Engineer: A glutamate in one of the target's loops sits among several antibody loops at once. The target is a PapB/FocB family fimbrial expression transcriptional regulator from Neptuniibacter halophilus, and the binder is an Fv, numbered sequentially along each chain.

Target: MFKKGKTSPEHVALLLEQVPIRAGSQAVRDAATEYMVNGGSQPEIAAKYEVEQASISRLVSRLRELNDWAVNVAKYND

Starting design: VH: EVQLQESGPSLVKPSQTLSLTCSVTGDSVTSLSLSWIRKFPGNKLEYMGYITPLGSTSYHPSLKSRISITRDTSKNQHYLQLSSVTTEDTATYYCANLLRGYWGEGTLVTVSA VL: DIVLTQSPATLSVTPGDSVSLSCRASQSVDSYLHWYQQKSHESPRLLIKYASTLMSGIPSRFSGSGSGTDFTLSINSVETEDFGMYFCQQRYDWPLTFGGGTKLEIK

Backbone model:
């Protein structure tokens, strides 16, 4: 399940493998992981990780797009 | 209240490794990101890198071959190591959480033969 | 790397004067520009975040403006405790960078 606070760490990590690693991006990747795994407020997580809330929101949206793509591909494996 | 305090040797010889400790009180090292910043003679500031609450690091490109930022969660400390130092690494070193406004007092490290 | 150019390098004023300090970025940093004050023998102190948001406990004589590439820190009626170094910092892109600083000193 890809849902705030209910996504397993392994699920998030697998999706993140498909997101290019940019220099300095580890903080926003860790923040998005915490949000998807544990939930909570994006503003508070942004302050904790010293990142912009908008960066968390954009990365989460990217992970959702990747997840939706993977679900669609999986239909051809049934 | 969160407090940060740098410690370590004030004098390091060229080619050695500079090693500093940032001790954190009032919060856990797993609850806040920590940055290392240095101020050179002449008042120039350089953002060296960070470590996140999950332990991930990012480093300034000019330092990436020589820098290591680590932590010990049981001691509630962060560490900076900078290898192969030269006199150009002489600076005051700070640990900080910049956007919350928490800064250590800073520690001057002089690199001299 | 995003270069922040602060001007002037030194600004000599009499207490009571109003001043403006400039920070110019080599490319747009949107509003991700922050201002720090550092007095002699002290750690830096965050004054303004996101170009214009005054931090709690900072006197209202301080203000910030600008977006994109051109930013200004203004001090209305400089007090004696305001002398020291002022730095801008961008957090728009990696690596994070500081400006070269402006020294505010007594004339």
């Amino acid at each position: 399940m890809f849902k705030k606070g209910k996504t397993s760490p392994e699920h998030v990590a697998l999706l993140l493998e498909q997101v290019p690693i940019r220099a300095g991006s580890q903080a926003v990747r860790d923040a998005a992981t915490e949000y998807m795994v544990n939930g909570g407020s994006q503003p508070e997580i942004a302050a904790k990780y010293e990142v912009e809330q908008a960066s968390i929101s954009r990365l989460v949206s990217r992970l959702r797009e990747l997840n939706d793509w993977a679900v669609n591909v999986a239909k051809y494996n049934d | 209240e969160v407090q940060l305090q740098e410690s370590g040797p004030s004098l390091v010889k060229p080619s050695q490794t500079l090693s500093l400790t940032c001790s954190v009180t009032g919060d856990s090292v797993t609850s806040l990101s920590l940055s290392w910043i240095r101020k050179f003679p002449g008042n120039k500031l350089e953002y060296m890198g960070y470590i996140t609450p999950l332990g991930s690091t990012s480093y300034h490109p000019s330092l990436k071959s020589r820098i290591s930022i680590t932590r010990d969660t049981s001691k509630n400390q962060h560490y900076l190591q900078l290898s192969s130092v030269t006199t150009e690494d002489t600076a005051t070193y700070y640990c900080a959480n910049l956007l919350r406004g928490y800064w250590g007092e800073g520690t001057l490290v002089t690199v001299s033969a | 790397d995003i270069v922040l150019t602060q001007s002037p390098a030194t600004l000599s004023v009499t207490p009571g004067d109003s001043v403006s300090l400039s920070c110019r970025a080599s490319q747009s940093v949107d509003s991700y520009l922050h201002w720090y004050q550092q007095k002699s023998h002290e750690s830096p102190r965050l004054l303004i975040k996101y170009a214009s948001t005054l931090m709690s406990g900072i006197p209202s004589r301080f203000s910030g403006s600008g977006s994109g590439t051109d930013f200004t820190l203004s001090i209305n009626s400089v007090e004696t405790e305001d002398f020291g170094m002022y730095f801008c910092q961008q957090r728009y892109d990696w690596p994070l960078t500081f400006g070269g600083g402006t020294k505010l000193e007594i004339k």

Analyst: That glutamate is E50. The site also includes loop residues A23, G24, V51 and E52, and helical residues S25, Q26, A27, D30, K48 and Y49. Binder residues carry a VH or VL label; unlabelled ones are the target's. All structures and outcomes here are computed, with no experimental check. Each mutant is compared with the parent, the best design so far.

Engineer: Is VH L98R an upgrade or a downgrade?

Analyst: A predicted downgrade. In the parent, this CDR-H3 leucine hydrogen-bonds to E50 through its backbone. Arginine might seem a natural partner for glutamate, but that bond needs no charged side chain. The mutant has no reliable placement on the target, so the cause is unclear.

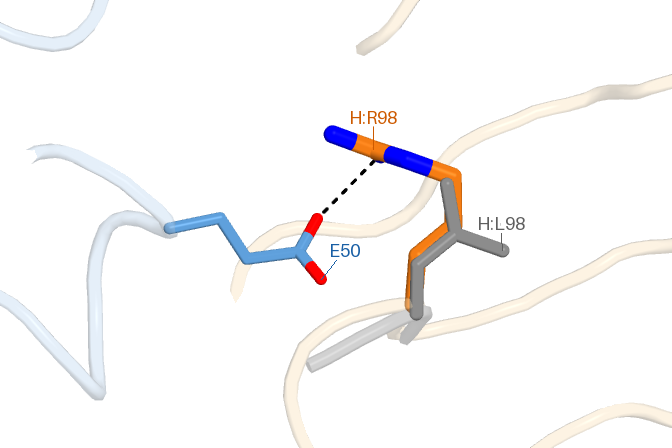
VH L98R near E50, with the old side chain gray, the new one orange and target residues blue. Here and below, any dashes link polar atoms that lie close in one sampled model; the description keeps to bonds found in a majority of the models.

Engineer: Suppose VH S56L is introduced. What happens to binding?

Analyst: It is predicted to weaken sharply. This CDR-H2 serine rests against Q26 and hydrogen-bonds to D30. Leucine adds bulk and has no hydroxyl to offer the carboxylate, which may be why no dependable complex emerges.

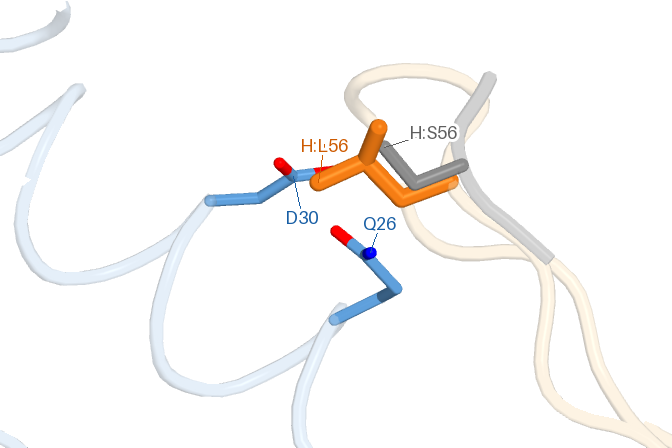
VH S56L laid onto the parent's pose, with Q26 and D30.

Engineer: Would VH S33Y make the binder better?

Analyst: Probably not; it looks far worse. The CDR-H1 serine lies against Y49 and hydrogen-bonds to the backbone of K48 and Y49. A rigid aromatic ring plausibly cannot fit so close to the target's main chain, though the mutant's pose is too uncertain to show this.

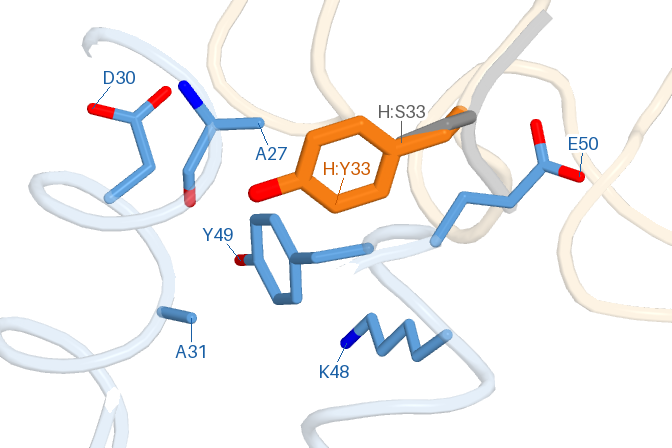
VH S33Y laid onto the parent's pose, with target residues including K48, Y49 and E50.

Engineer: Is VH N97P better, worse or the same as the parent?

Analyst: Much worse, as modelled. The asparagine touches E50 and directly precedes VH L98 and VH L99, whose backbones bond to that glutamate. Proline restricts the main chain and may distort this stretch of CDR-H3. The mutant's position on the target is unresolved.

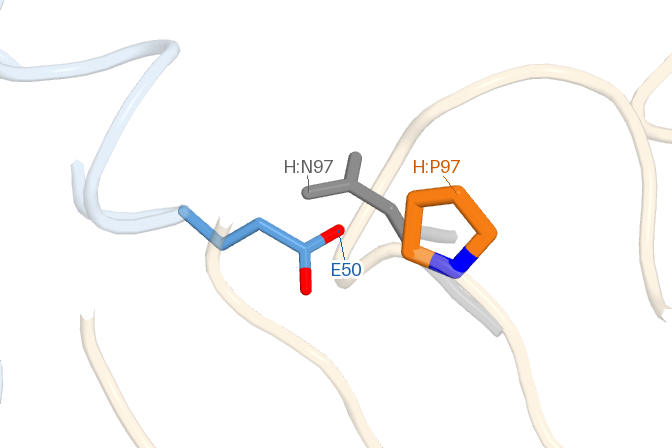
VH N97P laid onto the parent's pose, with E50.

Engineer: Does VH L54D help or hurt?

Analyst: It hurts badly in the prediction. This CDR-H2 leucine nestles against D30 and Y49. Aspartate gives up that nonpolar surface and would bring a negative charge close to D30. Either could explain why the mutant finds no convincing binding mode.

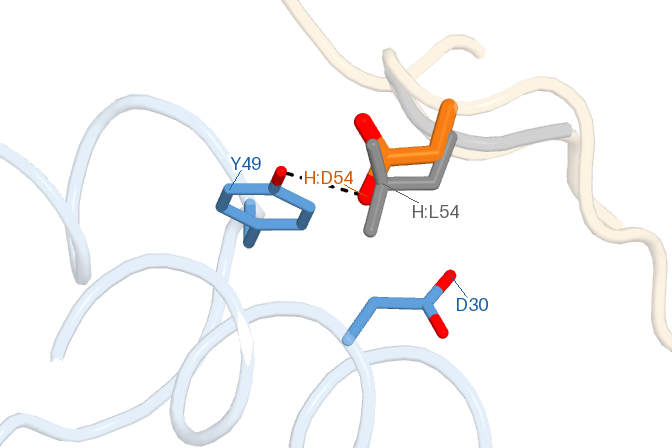
VH L54D with D30 and Y49.

Engineer: Is VH S58L a step up or a step down?

Analyst: A step down, as computed. The CDR-H2 serine sits against G24, where the target presents little but backbone. A branched leucine may crowd that close approach, but the mutant yields no trustworthy contacts to examine.

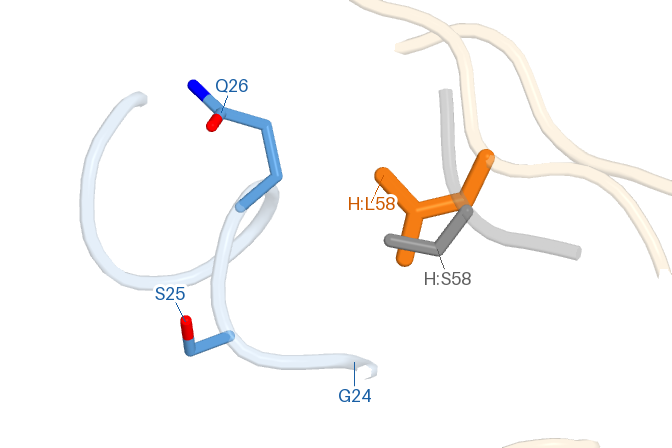
VH S58L with G24, S25 and Q26.

Engineer: Suppose the substitution is VH S56R. What happens then?

Analyst: Modelled binding falls steeply. Arginine could in principle pair with D30, yet the serine's contacts with Q26 and D30 give way to an uncertain pose. Taken with leucine, this suggests the spot needs a short hydrogen-bond donor, and that opposite charge is no substitute.

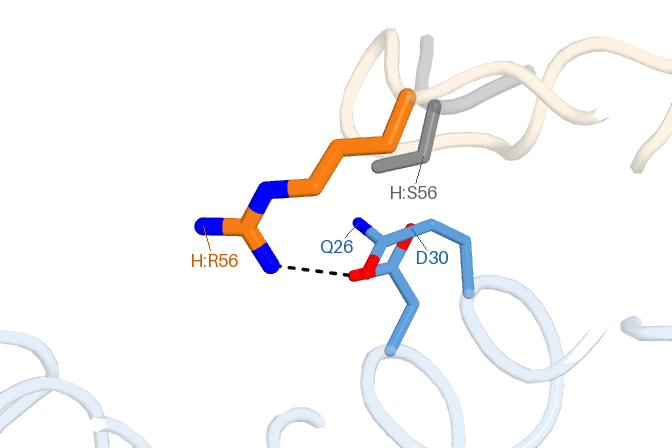
VH S56R with Q26 and D30.

Engineer: Would VH S33Q improve the binder?

Analyst: Probably, yes; it is predicted to bind better and becomes the parent. Glutamine gives up the serine's bonds to K48, keeps a hydrogen bond to the Y49 backbone, and lies along both Y49 and E50. VH L99 now touches E50 and VL R91 forms a salt bridge with it, while VH N97 loses contact. A flexible polar chain apparently fits where tyrosine does not, and may help enclose the glutamate.

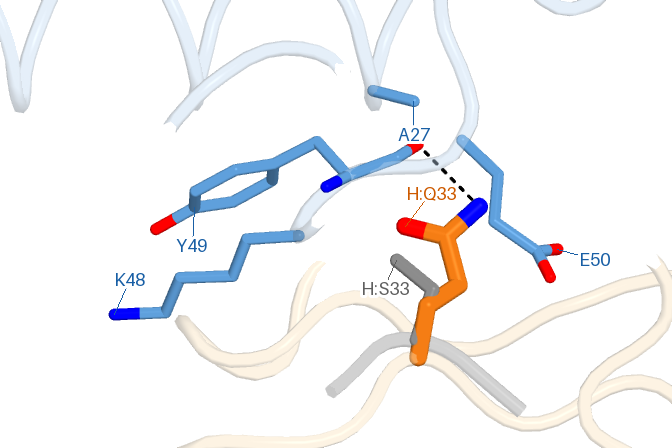
VH S33Q with A27, K48, Y49 and E50.

Engineer: Is VH L99P better, worse or the same?

Analyst: Far worse, by prediction. Proline still touches E50, but lacks the backbone NH that leucine donates to it. The neighbouring backbone bond from VH L98 disappears too. CDR-H3 seems to rely on its main chain to hold this carboxylate.

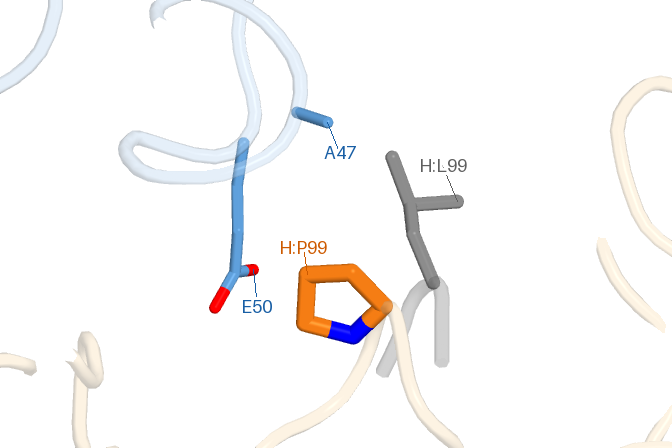
VH L99P with A47 and E50.

Engineer: Does VH L54W help or hurt?

Analyst: It is expected to hurt. Tryptophan keeps the leucine's contacts with D30 and Y49 and extends to the target's T33, E34 and V37. VH S56 also gains a backbone bond to D30, and VL R91 settles against E50. These contacts do not explain the decline; a wider footprint need not be a better one.

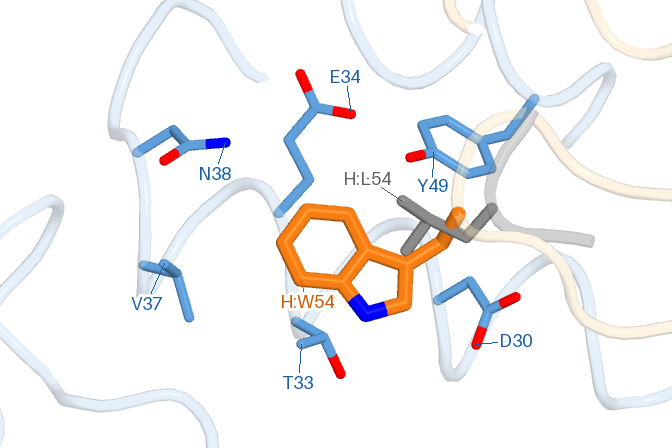
VH L54W with target residues including D30, T33, E34, V37 and Y49.

Engineer: Is VH L99R an upgrade or a downgrade?

Analyst: Neither; a sideways move in predicted binding, so the parent stays. Arginine preserves the leucine's backbone bond and contact with E50. It also touches A47 and bonds to the backbones of A46 and V51, while VH N97 gains a bond to E50. Alongside proline, this suggests the backbone NH matters more here than the side chain.

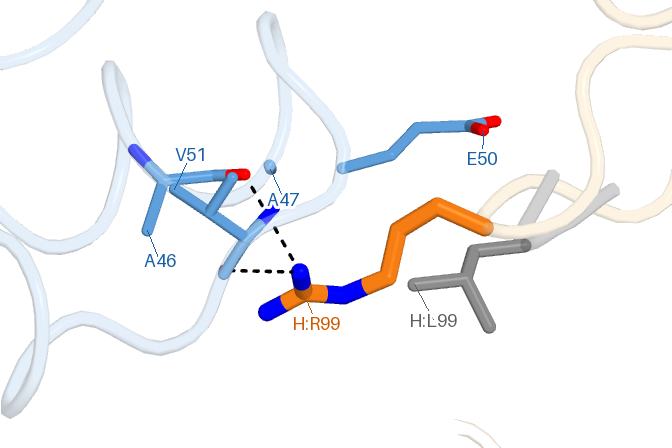
VH L99R with A46, A47, E50 and V51.

Engineer: Suppose VH S35N is introduced. How does binding respond?

Analyst: It likely improves, and this mutant becomes the parent. The CDR-H1 serine only grazes E50, whereas the longer asparagine hydrogen-bonds to it. VH N97 also bonds to E50, although the VL R91 salt bridge is lost. Well-placed neutral donors appear to serve this glutamate at least as well as that charge pair.

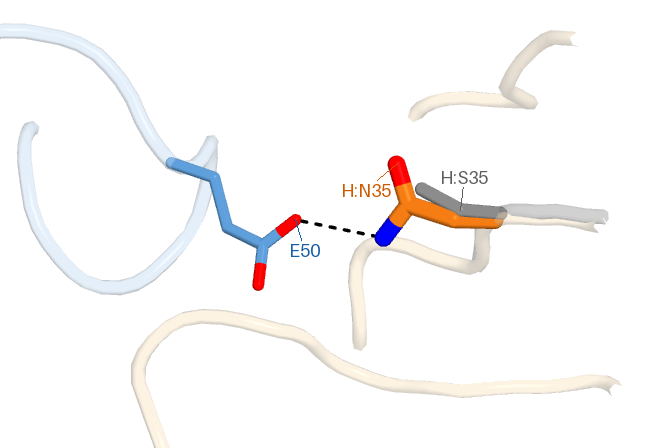
VH S35N with E50.

Engineer: Would VH S56K make the binder better?

Analyst: Probably not; it looks far worse. Lysine touches Q26 and D30, but loses the serine's hydrogen bond and forms no salt bridge in its place. Like leucine and arginine, it seems too long to do the hydroxyl's job.

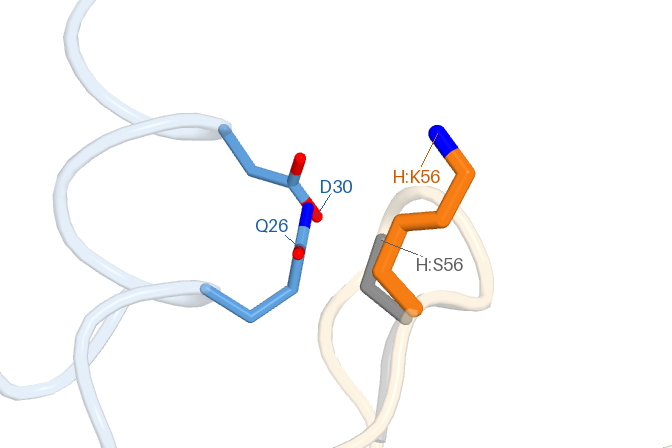
VH S56K with Q26 and D30.

Engineer: Is VL Y32D better, worse or the same as the parent?

Analyst: About the same, as modelled, and it is not kept. The CDR-L1 tyrosine leans on E52. Aspartate puts a like charge near that residue, and VL Y50 no longer rests against it. The contacts do not explain why this costs so little, though the ring is evidently dispensable.

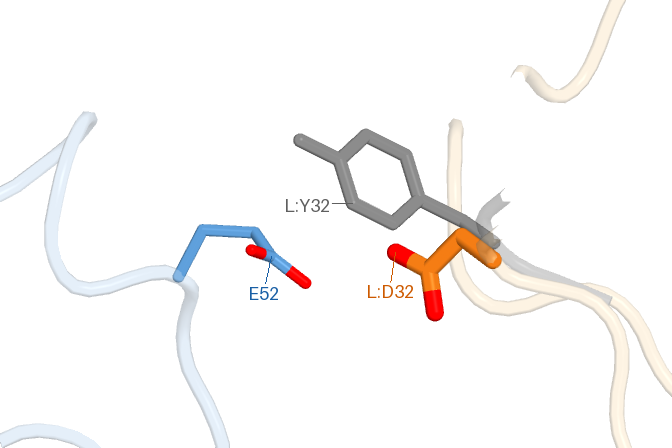
VL Y32D with E52.

Engineer: Does VL R91Y help or hurt?

Analyst: It hurts, according to the prediction. Like the CDR-L3 arginine, tyrosine hydrogen-bonds to the E50 backbone, and it also lies against that residue. However, VL Y50 loses both its bond and its packing with E52. That disruption, or the removal of a positive charge near these glutamates, may be responsible.

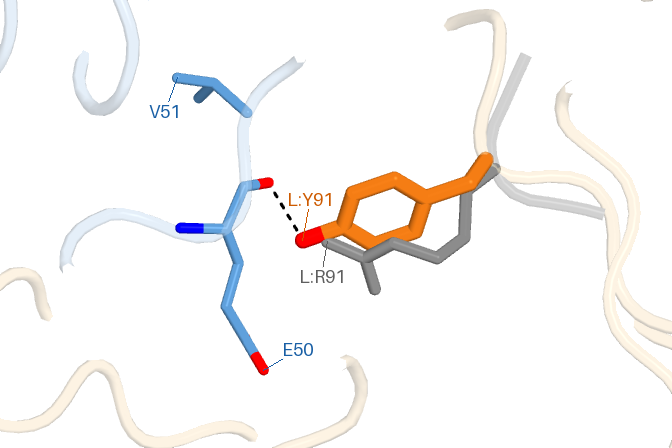
VL R91Y with E50 and V51.

Engineer: Is VH P53W an upgrade or a downgrade?

Analyst: A large predicted downgrade. Proline fits against K48 and Y49 and probably helps shape the CDR-H2 turn. Tryptophan could disturb both the fit and the turn, but without a credible pose those explanations cannot be separated.

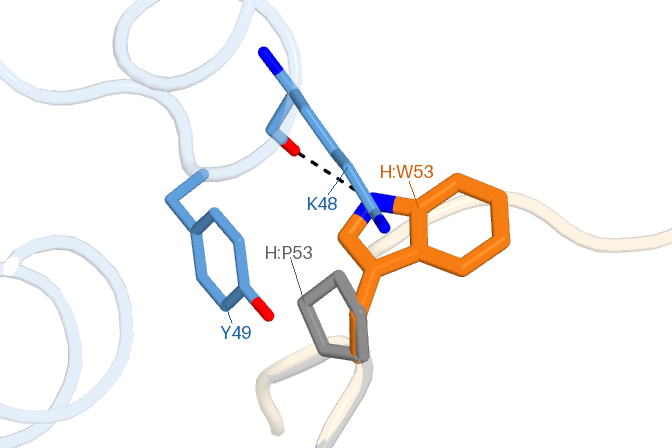
VH P53W with K48 and Y49.

Engineer: Suppose VL Y32N is introduced. What happens to binding?

Analyst: It is expected to improve, making this the new parent. Asparagine replaces the ring's contact with a hydrogen bond to E52, even as VL Y50 loses its bond to E52 and VH N97 its bond to E50. Aspartate is similar in size and brings no gain, so the amide's ability to donate a bond, with no repelling charge, is the likely advantage.

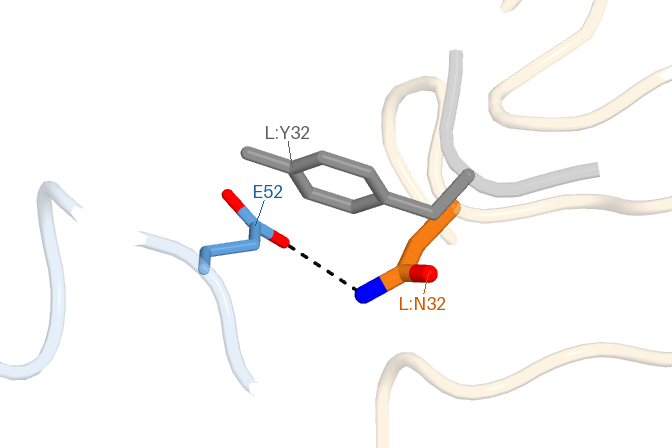
VL Y32N with E52.

Engineer: Would VH S58G make the binder better?

Analyst: Probably not; it looks far worse. Glycine loses the serine's contact with G24 and makes no lasting contact of its own. A restored bond from VH N97 to E50 and a new salt bridge from VL D93 to R22 do not compensate. Since leucine also falls short, a small side chain seems to suit this spot; glycine may also loosen the strand.

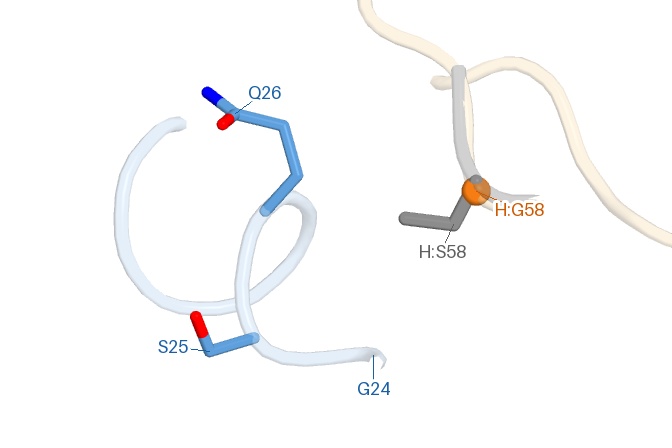
VH S58G with G24, S25 and Q26.

Engineer: Which design comes out best overall?

Analyst: The one carrying VH S33Q, VH S35N and VL Y32N. It is predicted to bind far better than the start, with a confidently modelled interface.

Final design: VH: EVQLQESGPSLVKPSQTLSLTCSVTGDSVTSLQLNWIRKFPGNKLEYMGYITPLGSTSYHPSLKSRISITRDTSKNQHYLQLSSVTTEDTATYYCANLLRGYWGEGTLVTVSA VL: DIVLTQSPATLSVTPGDSVSLSCRASQSVDSNLHWYQQKSHESPRLLIKYASTLMSGIPSRFSGSGSGTDFTLSINSVETEDFGMYFCQQRYDWPLTFGGGTKLEIK

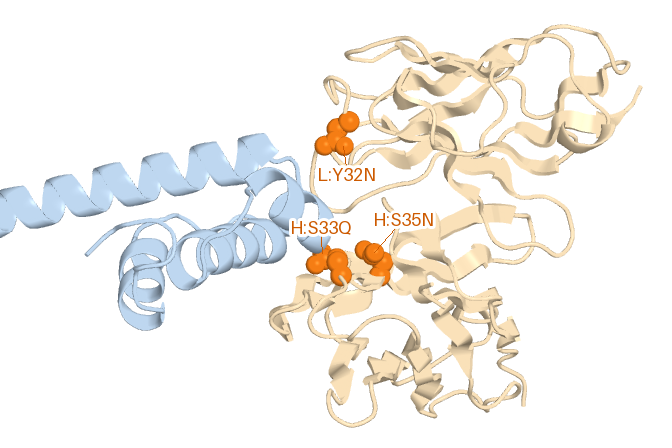
The final complex, with the target pale blue, the binder pale orange and the side chains that differ from the start as orange spheres.

Engineer: What does this target want from a binder?

Analyst: The predictions favor neutral hydrogen-bond donors placed closely around its acidic residues. E50 is central: VH N35 and the backbones of VH L98 and VH L99 bond to it, VL R91 holds its main chain, and VH Q33 lies alongside while bonding to the Y49 backbone. E52 suits a short amide at VL 32, and D30 suits the hydroxyls of VH T52 and VH S56.

Around these, the predictions favor compact side chains: proline at VH 53 against K48 and Y49, leucine at VH 54 against D30 and Y49, and serine at VH 58 against G24. VH Y50, bonded to the backbone of G24, Q26 and A27, and VL W94, against A23 and G24, complete the interface but are untested by substitution.

The modelled results argue against proline at VH 97 or 99, large rings at VH 33, 53 or 54 and VL 91, aspartate at VH 54, long side chains at VH 56, and either leucine or glycine at VH 58. Although the site is acidic, none of the added arginines or lysines improves predicted binding.